# Binder designs against a DUF1905 domain-containing protein

The target was a DUF1905 domain-containing protein from Cytophagales.

Target sequence: MITFTSTLQKFQKKGEKSGWTYIEISAANANKLKPGTKVSFRVRGTLDGHKIEKTSILPMGEGQFILPFNASMRKGTGKTVGEKVKVSLELDERKLQLSADLIACLEDEPAALKFFKSLPPSHQQYFSKWIDGAKTIETKTKRITVTVMACAKQMGYGEMMRAYRDGVIQ

Starting minibinder: GEDEENKKFIKDLAQDAFFKARYLAKEVKDPKEKKMFKYSAEIMLKVDVDDEDSRDTAMSALEILDMIIAADPELSGLLGN

This is the structural model for those sequences.
Amino acid sequence: MITFTSTLQKFQKKGEKSGWTYIEISAANANKLKPGTKVSFRVRGTLDGHKIEKTSILPMGEGQFILPFNASMRKGTGKTVGEKVKVSLELDERKLQLSADLIACLEDEPAALKFFKSLPPSHQQYFSKWIDGAKTIETKTKRITVTVMACAKQMGYGEMMRAYRDGVIQ
Amino acid sequence: GEDEENKKFIKDLAQDAFFKARYLAKEVKDPKEKKMFKYSAEIMLKVDVDDEDSRDTAMSALEILDMIIAADPELSGLLGN
């Protein structure tokens, strides 16, 4: 477990409304997390007490890394660019998992399961994260149902979401 | 609501894709790949989640980016996959 304080940085082109906030991880701290690695790896820990897990950090050169500071982290910390965040991290080598409820439902629909498994692992994760992001069981069940229907029609996540938005799939 | 949850989800995916594309653009040596990843990063940086066409463009682009990465062991290796 490493602990340090970081001032939130922003990558933004001049004149653009949006930009991406990130945490810099020094070469010394990155080496403590996973010695000698020069490629992306995952970490877990806290940002001002906000828990994170299985979160990728990315090399930025000369042994340094960045941790992207996403909307969930913004909400959980209440922090924005230029503010300080207390960062506590350790290596997280646990595998990314898929929603067990989604897999169970796909197993009952052979055509949907076949399509879902044909997708890259990252595409499978789009569906799984959407489902597990639901705040209620009713919403989660709806998202599973929509996902299984979309996969049975050989629709990727983006196509499914457009169809769902437009009322074509319910 | 659910529409706002989806906008947030796409924004978080676009942020992750931006940093992946930026990193790959620095690491790959082939000029065509560099240009492709720089372009991908630019799309993600400019996403406007309140604009339906911008969201759809970003989602399509990040799906393509992740498929390219999955299909190439060298690119997957650079990302620790």

All structures and binding effects here are computational predictions, and none was measured.

## 1. F18L

The modelled interaction got much weaker with F18L. Phe18, in the binder's first helix, had rested against target Phe11 and Trp20, whereas the leucine design had no reliable pose. A smaller, non-aromatic side chain probably could not replace the broad contact between these rings.

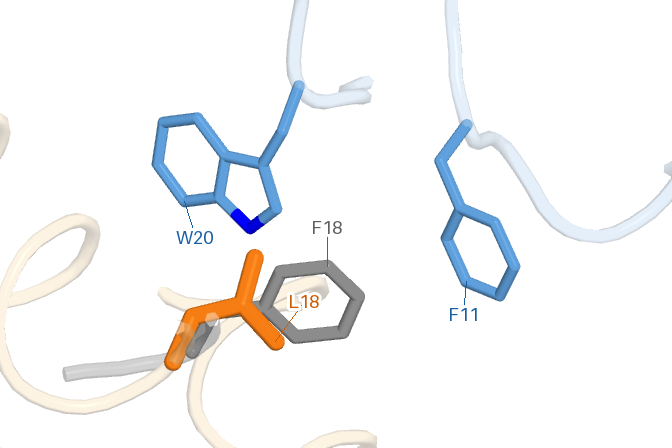
F18L overlaid on the earlier pose beside target Phe11 and Trp20, with the old side chain gray, the new one orange and target residues blue. Only one of the repeated predictions is pictured each time, with dashes for its possible hydrogen bonds; only those that persist from model to model count as bonds in the text.

## 2. E42Y and D56M

Together, E42Y and D56M had a negative predicted effect. Glu42, in the second helix, had formed a salt bridge with target Lys13. Asp56, in the third, had lain against target Arg162 and paired with Arg165. The binder could no longer be placed with confidence. Removing acids that faced basic residues may explain this, though neither change could be blamed individually.

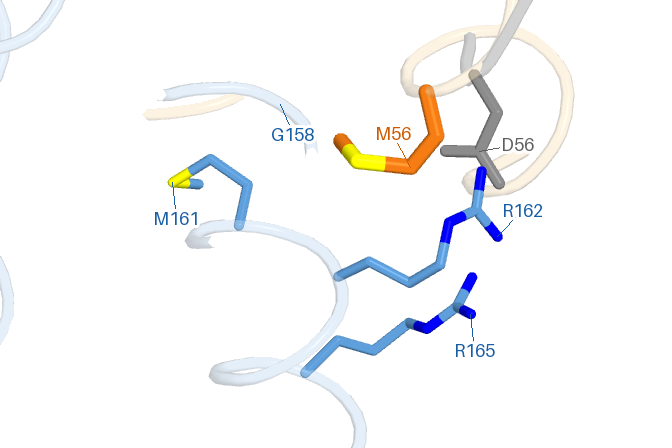
D56M with target Gly158, Met161, Arg162 and Arg165.

## 3. M44L

M44L was expected to hurt binding badly. Met44, in the second helix, had only grazed target Trp20, yet leucine left the pose uncertain. So faint a contact did not explain the loss; methionine may have mattered for the binder's own packing.

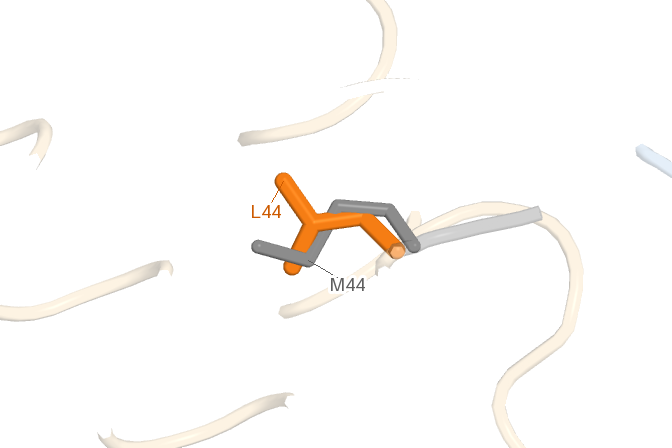
M44L overlaid on the earlier pose, with no target residue close enough to show.

## 4. M59P

With M59P, the predicted effect was strongly negative. Met59, in the third helix, had nestled against target Tyr126 and Tyr157, and no dependable pose emerged without it. Proline lacks both methionine's reach and a backbone NH, so it probably cost the packing and distorted the helix.

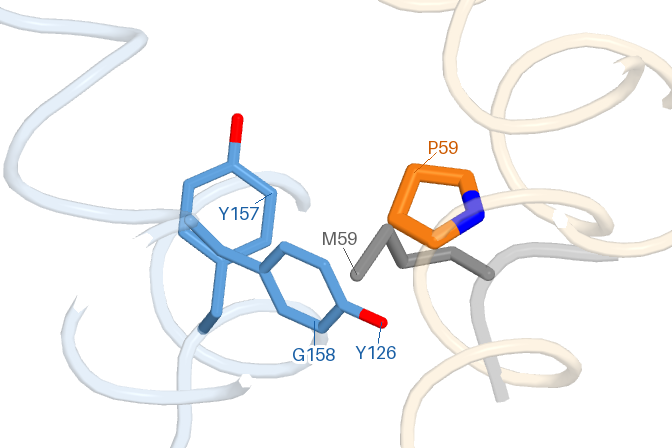
M59P with target Tyr126, Tyr157 and Gly158.

## 5. L78T

L78T left the modelled interaction far weaker. Leu78, in the short fourth helix, had only brushed target Val39 and Ser40, but the threonine design had no convincing pose. A smaller, more polar residue may have loosened the binder's fold, although the contacts offered no clear reason.

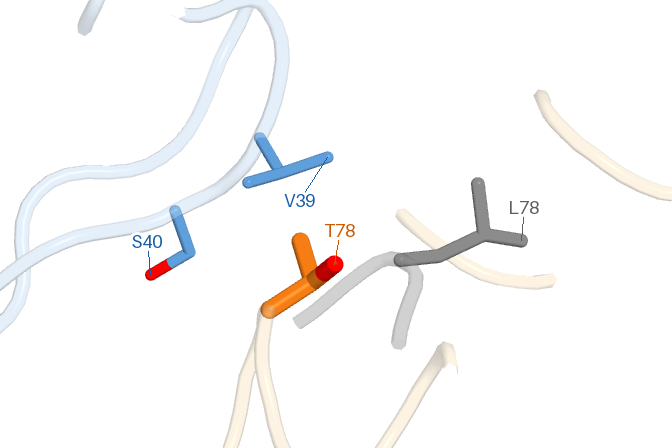
L78T overlaid on the earlier pose near target Val39 and Ser40.

## 6. A14L

A14L made the modelled interaction much stronger, and this became the best design so far. Ala14, in the first helix, had packed against target Trp20, which leucine touched only lightly. Elsewhere, binder Asp48 gained a salt bridge with target Lys17, while binder Phe9 lost contact with target Tyr126 and binder Leu45 lost its backbone hydrogen bond to target Ser18. The benefit seemed indirect, perhaps because leucine adjusted how the binder's helices sat around the Trp20 loop.

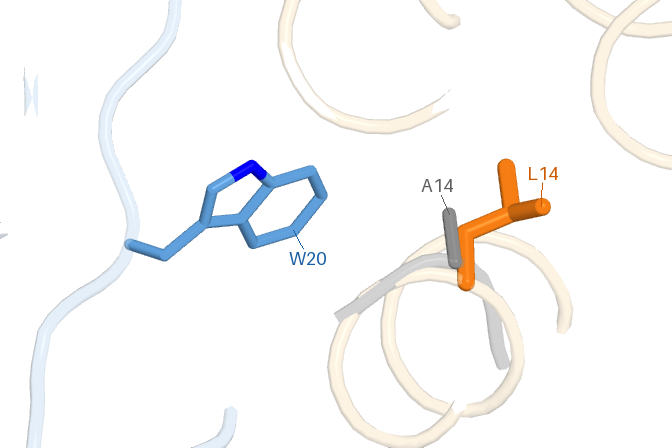
A14L beside target Trp20.

## 7. S60D

Adding S60D to the A14L design was expected to hurt. Ser60, in the third helix, had made only glancing contact with target Arg162. Aspartate instead lay against target Ser40 and hydrogen-bonded to it, with the binder in a different pose. The new bond thus belonged to a less favorable arrangement overall.

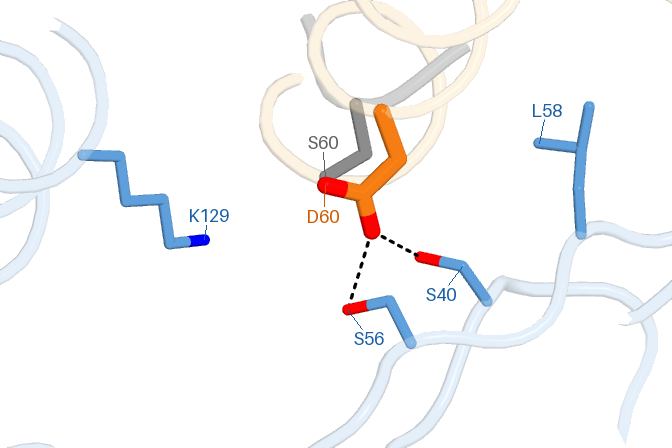
S60D with the old binder overlaid on the new pose, near target Ser40, Ser56, Leu58 and Lys129.

## 8. K8E and E52P

The predicted effect of K8E with E52P was positive, and both were carried forward. Lys8, in the first helix, had by then no stable target contact; glutamate packed against target Ala71 and formed a salt bridge with Lys75. Glu52, early in the third helix, had paired with target Arg165 but also sat near the like-charged Asp166. Proline, often tolerated at the start of a helix, merely skimmed Arg165.

Other contacts shifted too: binder Ile10 and Leu13 reached target Met161 and Tyr157, respectively, while binder Phe19 left target Trp20. Better charge matching may have helped, but the credit could not be divided between the changes.

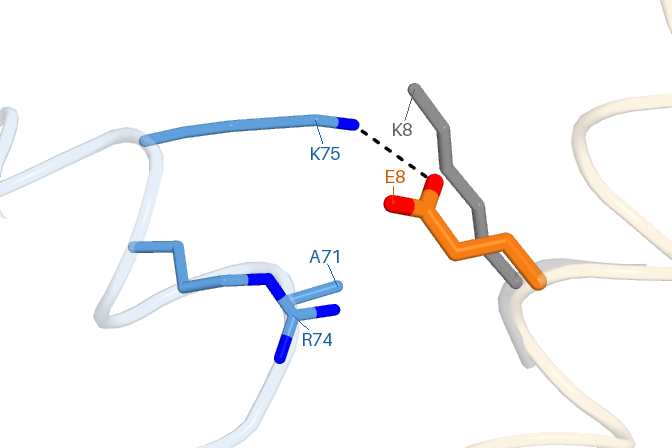
K8E with target Ala71, Arg74 and Lys75.

## 9. E8V

E8V left the modelled interaction about the same and was not kept. Valine gave up the salt bridge with target Lys75 and most of the contact with Ala71. That bridge therefore seemed dispensable. If position 8 had contributed to the previous gain, removing lysine from beside a basic patch may have mattered more than adding an acid.

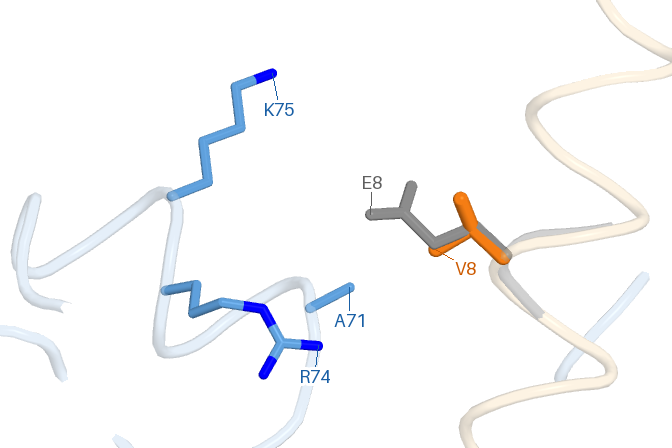
E8V with target Ala71, Arg74 and Lys75.

## 10. M44E

The modelled interaction got far weaker with M44E. As with leucine, replacing the methionine at the edge of target Trp20 left no trustworthy pose. Since both a branched hydrophobic residue and a charged one fared poorly, methionine's flexible, nonpolar chain may have been needed to support this part of the binder.

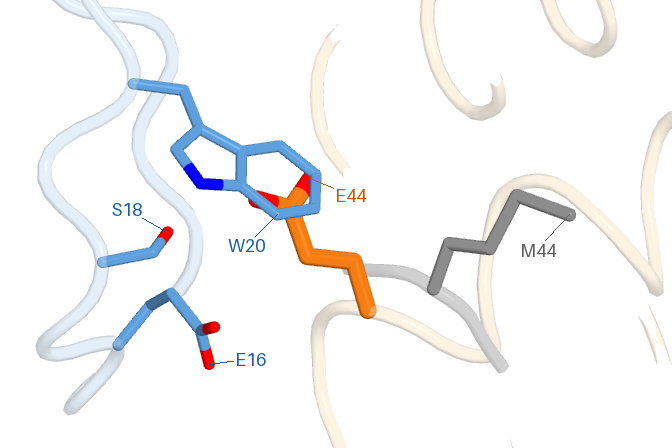
M44E overlaid on the earlier pose near target Glu16, Ser18 and Trp20.

## 11. D12F

D12F had a negative predicted effect. Asp12, in the first helix, had touched target Asn70 and Ala71 and hydrogen-bonded to the Ala71 backbone. Phenylalanine retained only the Asn70 contact, and binder Lys11 lost its bond to the target Ser18 backbone. Although binder Phe19 regained target Trp20, extra packing apparently could not replace these polar contacts.

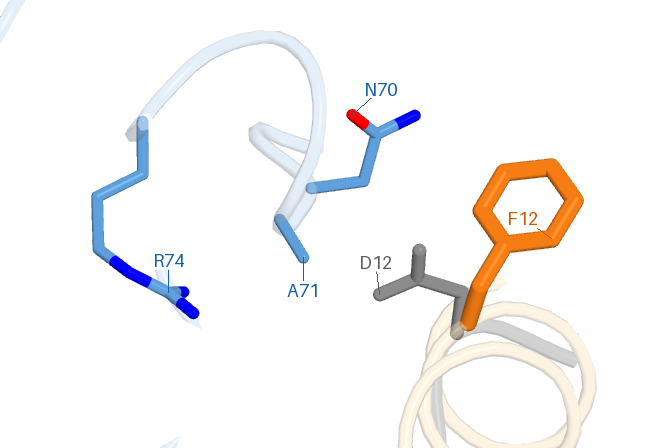
D12F with target Asn70, Ala71 and Arg74.

## 12. R55M

R55M was expected neither to help nor to hurt, and arginine stayed. Arg55, in the third helix, had sat near the like-charged target Arg165; methionine made no lasting contact. Binder Leu45 recovered its bond to target Ser18, while binder Asp56 lost a salt bridge with target Arg162. Either the repulsion was minor or these shifts offset its removal.

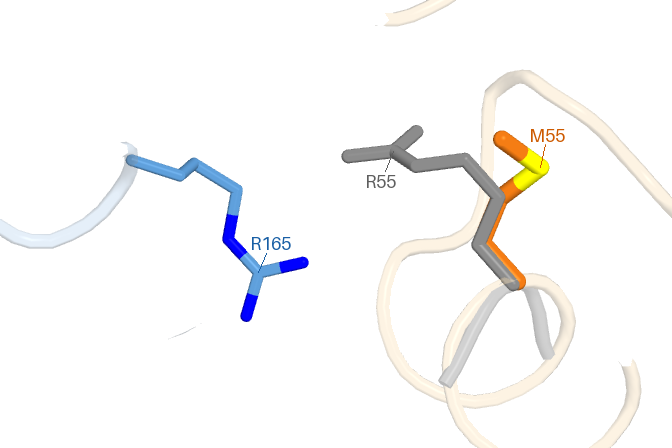
R55M beside target Arg165.

## 13. E42D

With E42D the modelled interaction got stronger, giving a new best design so far. Glu42 no longer held its original bridge to target Lys13, and the shorter aspartate made no persistent contact either. Binder Glu63 gained packing against target Tyr126, while binder Leu13, Asp56 and Asp66 lost interactions with target Tyr157, Arg162 and Ser122, respectively. These shifts did not account for the improvement.

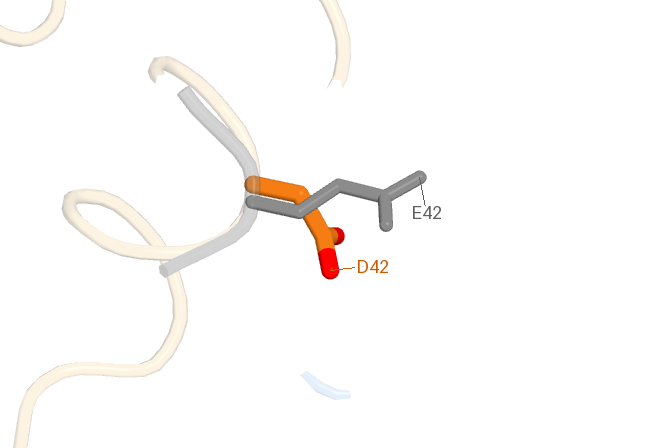
E42D, with no target residue close enough to show.

## 14. L62M

The predicted effect of L62M was neutral, so leucine was retained. Both side chains packed against target Tyr126 from the third helix, suggesting that either hydrophobic shape suited the ring. Added contacts elsewhere, including a salt bridge from binder Asp42 to target Lys13, brought no clear benefit.

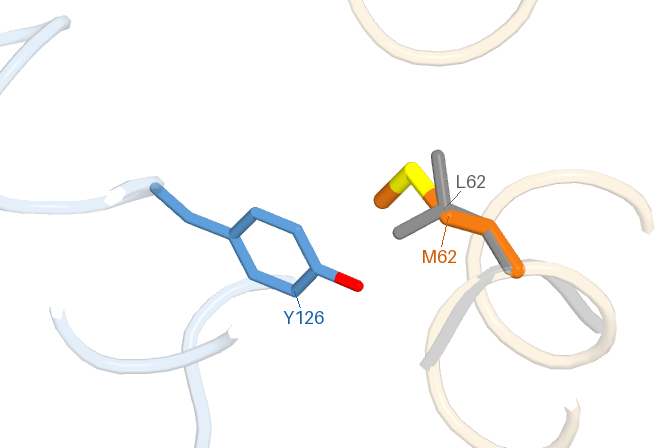
L62M beside target Tyr126.

## 15. N6R

N6R was expected to hurt severely. Asn6, in the first helix, had hydrogen-bonded to target Trp130 and packed against it and Met161. Arginine kept only the Met161 contact. Binder Glu2 also lost its salt bridge with target Arg143, and binder Glu63 slipped off target Tyr126. A long, positive side chain probably fitted poorly in a site flanked by target arginines.

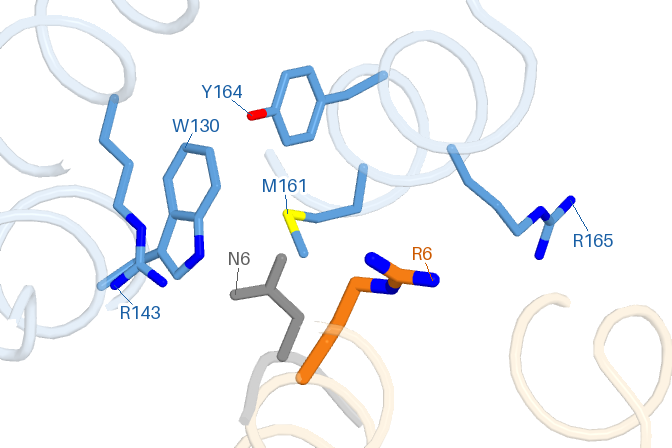
N6R with target Trp130, Arg143, Met161, Tyr164 and Arg165.

## 16. F9Y and D66F

Combining F9Y and D66F made the modelled interaction weaker. Phe9, in the first helix, had packed among target Lys129, Trp130 and Tyr157. Tyrosine preserved those contacts, reached Tyr126 and added hydrogen bonds to the Tyr126 and Trp130 backbones. In the third helix, Asp66 had touched target Ser122 and hydrogen-bonded to Tyr126; phenylalanine packed against both but could not make that bond. Binder Glu63 also lost contact with target Tyr126. This design alone could not show which change was responsible.

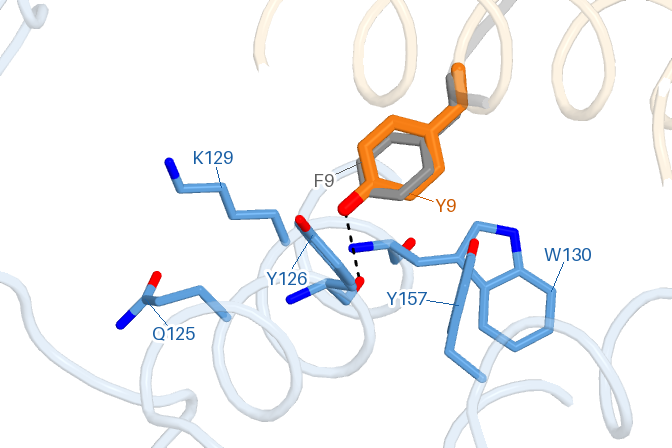
F9Y with target Gln125, Tyr126, Lys129, Trp130 and Tyr157.

## 17. F9Y

On its own, F9Y left the modelled interaction essentially unchanged and was not adopted. Tyrosine matched phenylalanine's packing against target Lys129, Trp130 and Tyr157, and again bonded to the Tyr126 and Trp130 backbones, to no evident advantage. This pointed to D66F, at least alongside binder Tyr9, as the source of the previous loss.

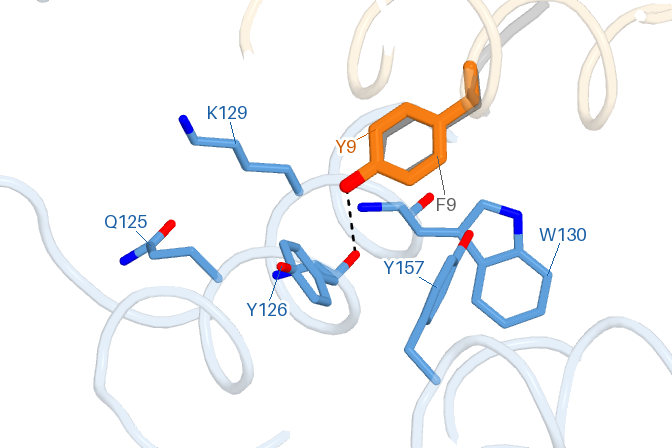
F9Y alone, with target Gln125, Tyr126, Lys129, Trp130 and Tyr157.

## 18. F9E

For F9E, the predicted effect was negative. Glutamate made only marginal contact with target Lys129, Trp130 and Tyr157, where phenylalanine had packed, and formed no salt bridge with the lysine. Given that tyrosine was tolerated, the site appeared to favor an aromatic ring.

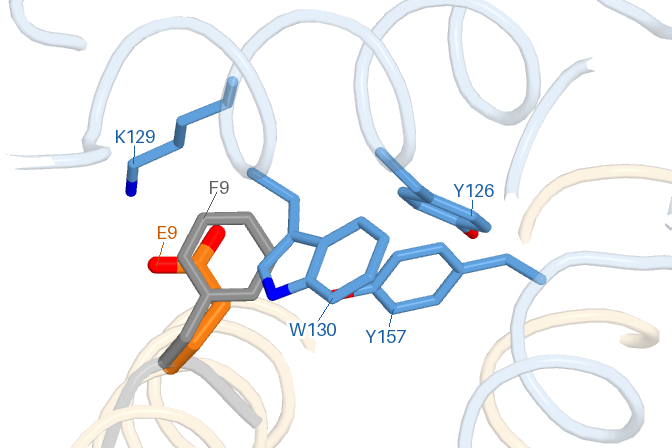
F9E with target Tyr126, Lys129, Trp130 and Tyr157.

## The overall best design

Design 13 was the best overall, carrying K8E, A14L, E42D and E52P. Its modelled interaction was much stronger than the starting binder's, and its interface was predicted with confidence.

Final sequence: GEDEENKEFIKDLLQDAFFKARYLAKEVKDPKEKKMFKYSADIMLKVDVDDPDSRDTAMSALEILDMIIAADPELSGLLGN

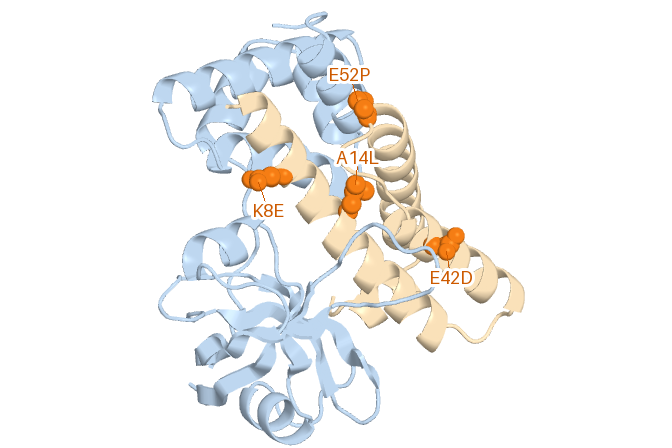
The final complex, with the target pale blue, the binder pale orange and side chains that differ from the start as orange spheres.

## What the predictions favor against this target

The binder's first and third helices carried most of the predicted interface. Around target Phe11 and Trp20, the predictions favored an aromatic residue at binder position 18 and leucine over alanine at 14, which packed against Trp20 in the final model. Around target Tyr126, Trp130 and Tyr157, they favored phenylalanine or tyrosine at binder position 9, methionine over proline at 59, and leucine or methionine at 62. Binder Gln15, Phe19 and Glu63 also made substantial contacts but were never varied.

Small hydrogen-bonding side chains were preferred at binder positions 6 and 12, and probably 66. Binder Glu2, Glu5 and Asp56 complemented target Arg143 and Arg165, though their individual value was untested. Binder positions 8 and 55 tolerated nonpolar replacements. Asp42 was favored despite having no steady target contact, and Pro52 was supported only together with K8E.

The predictions argued against arginine at binder position 6, acids at 9 or 60, and phenylalanine in place of the hydrogen-bonding aspartates at 12 and probably 66. They also favored keeping binder Met44 and Leu78, which hardly met the target, yet lost the binder its reliable pose with every replacement tried.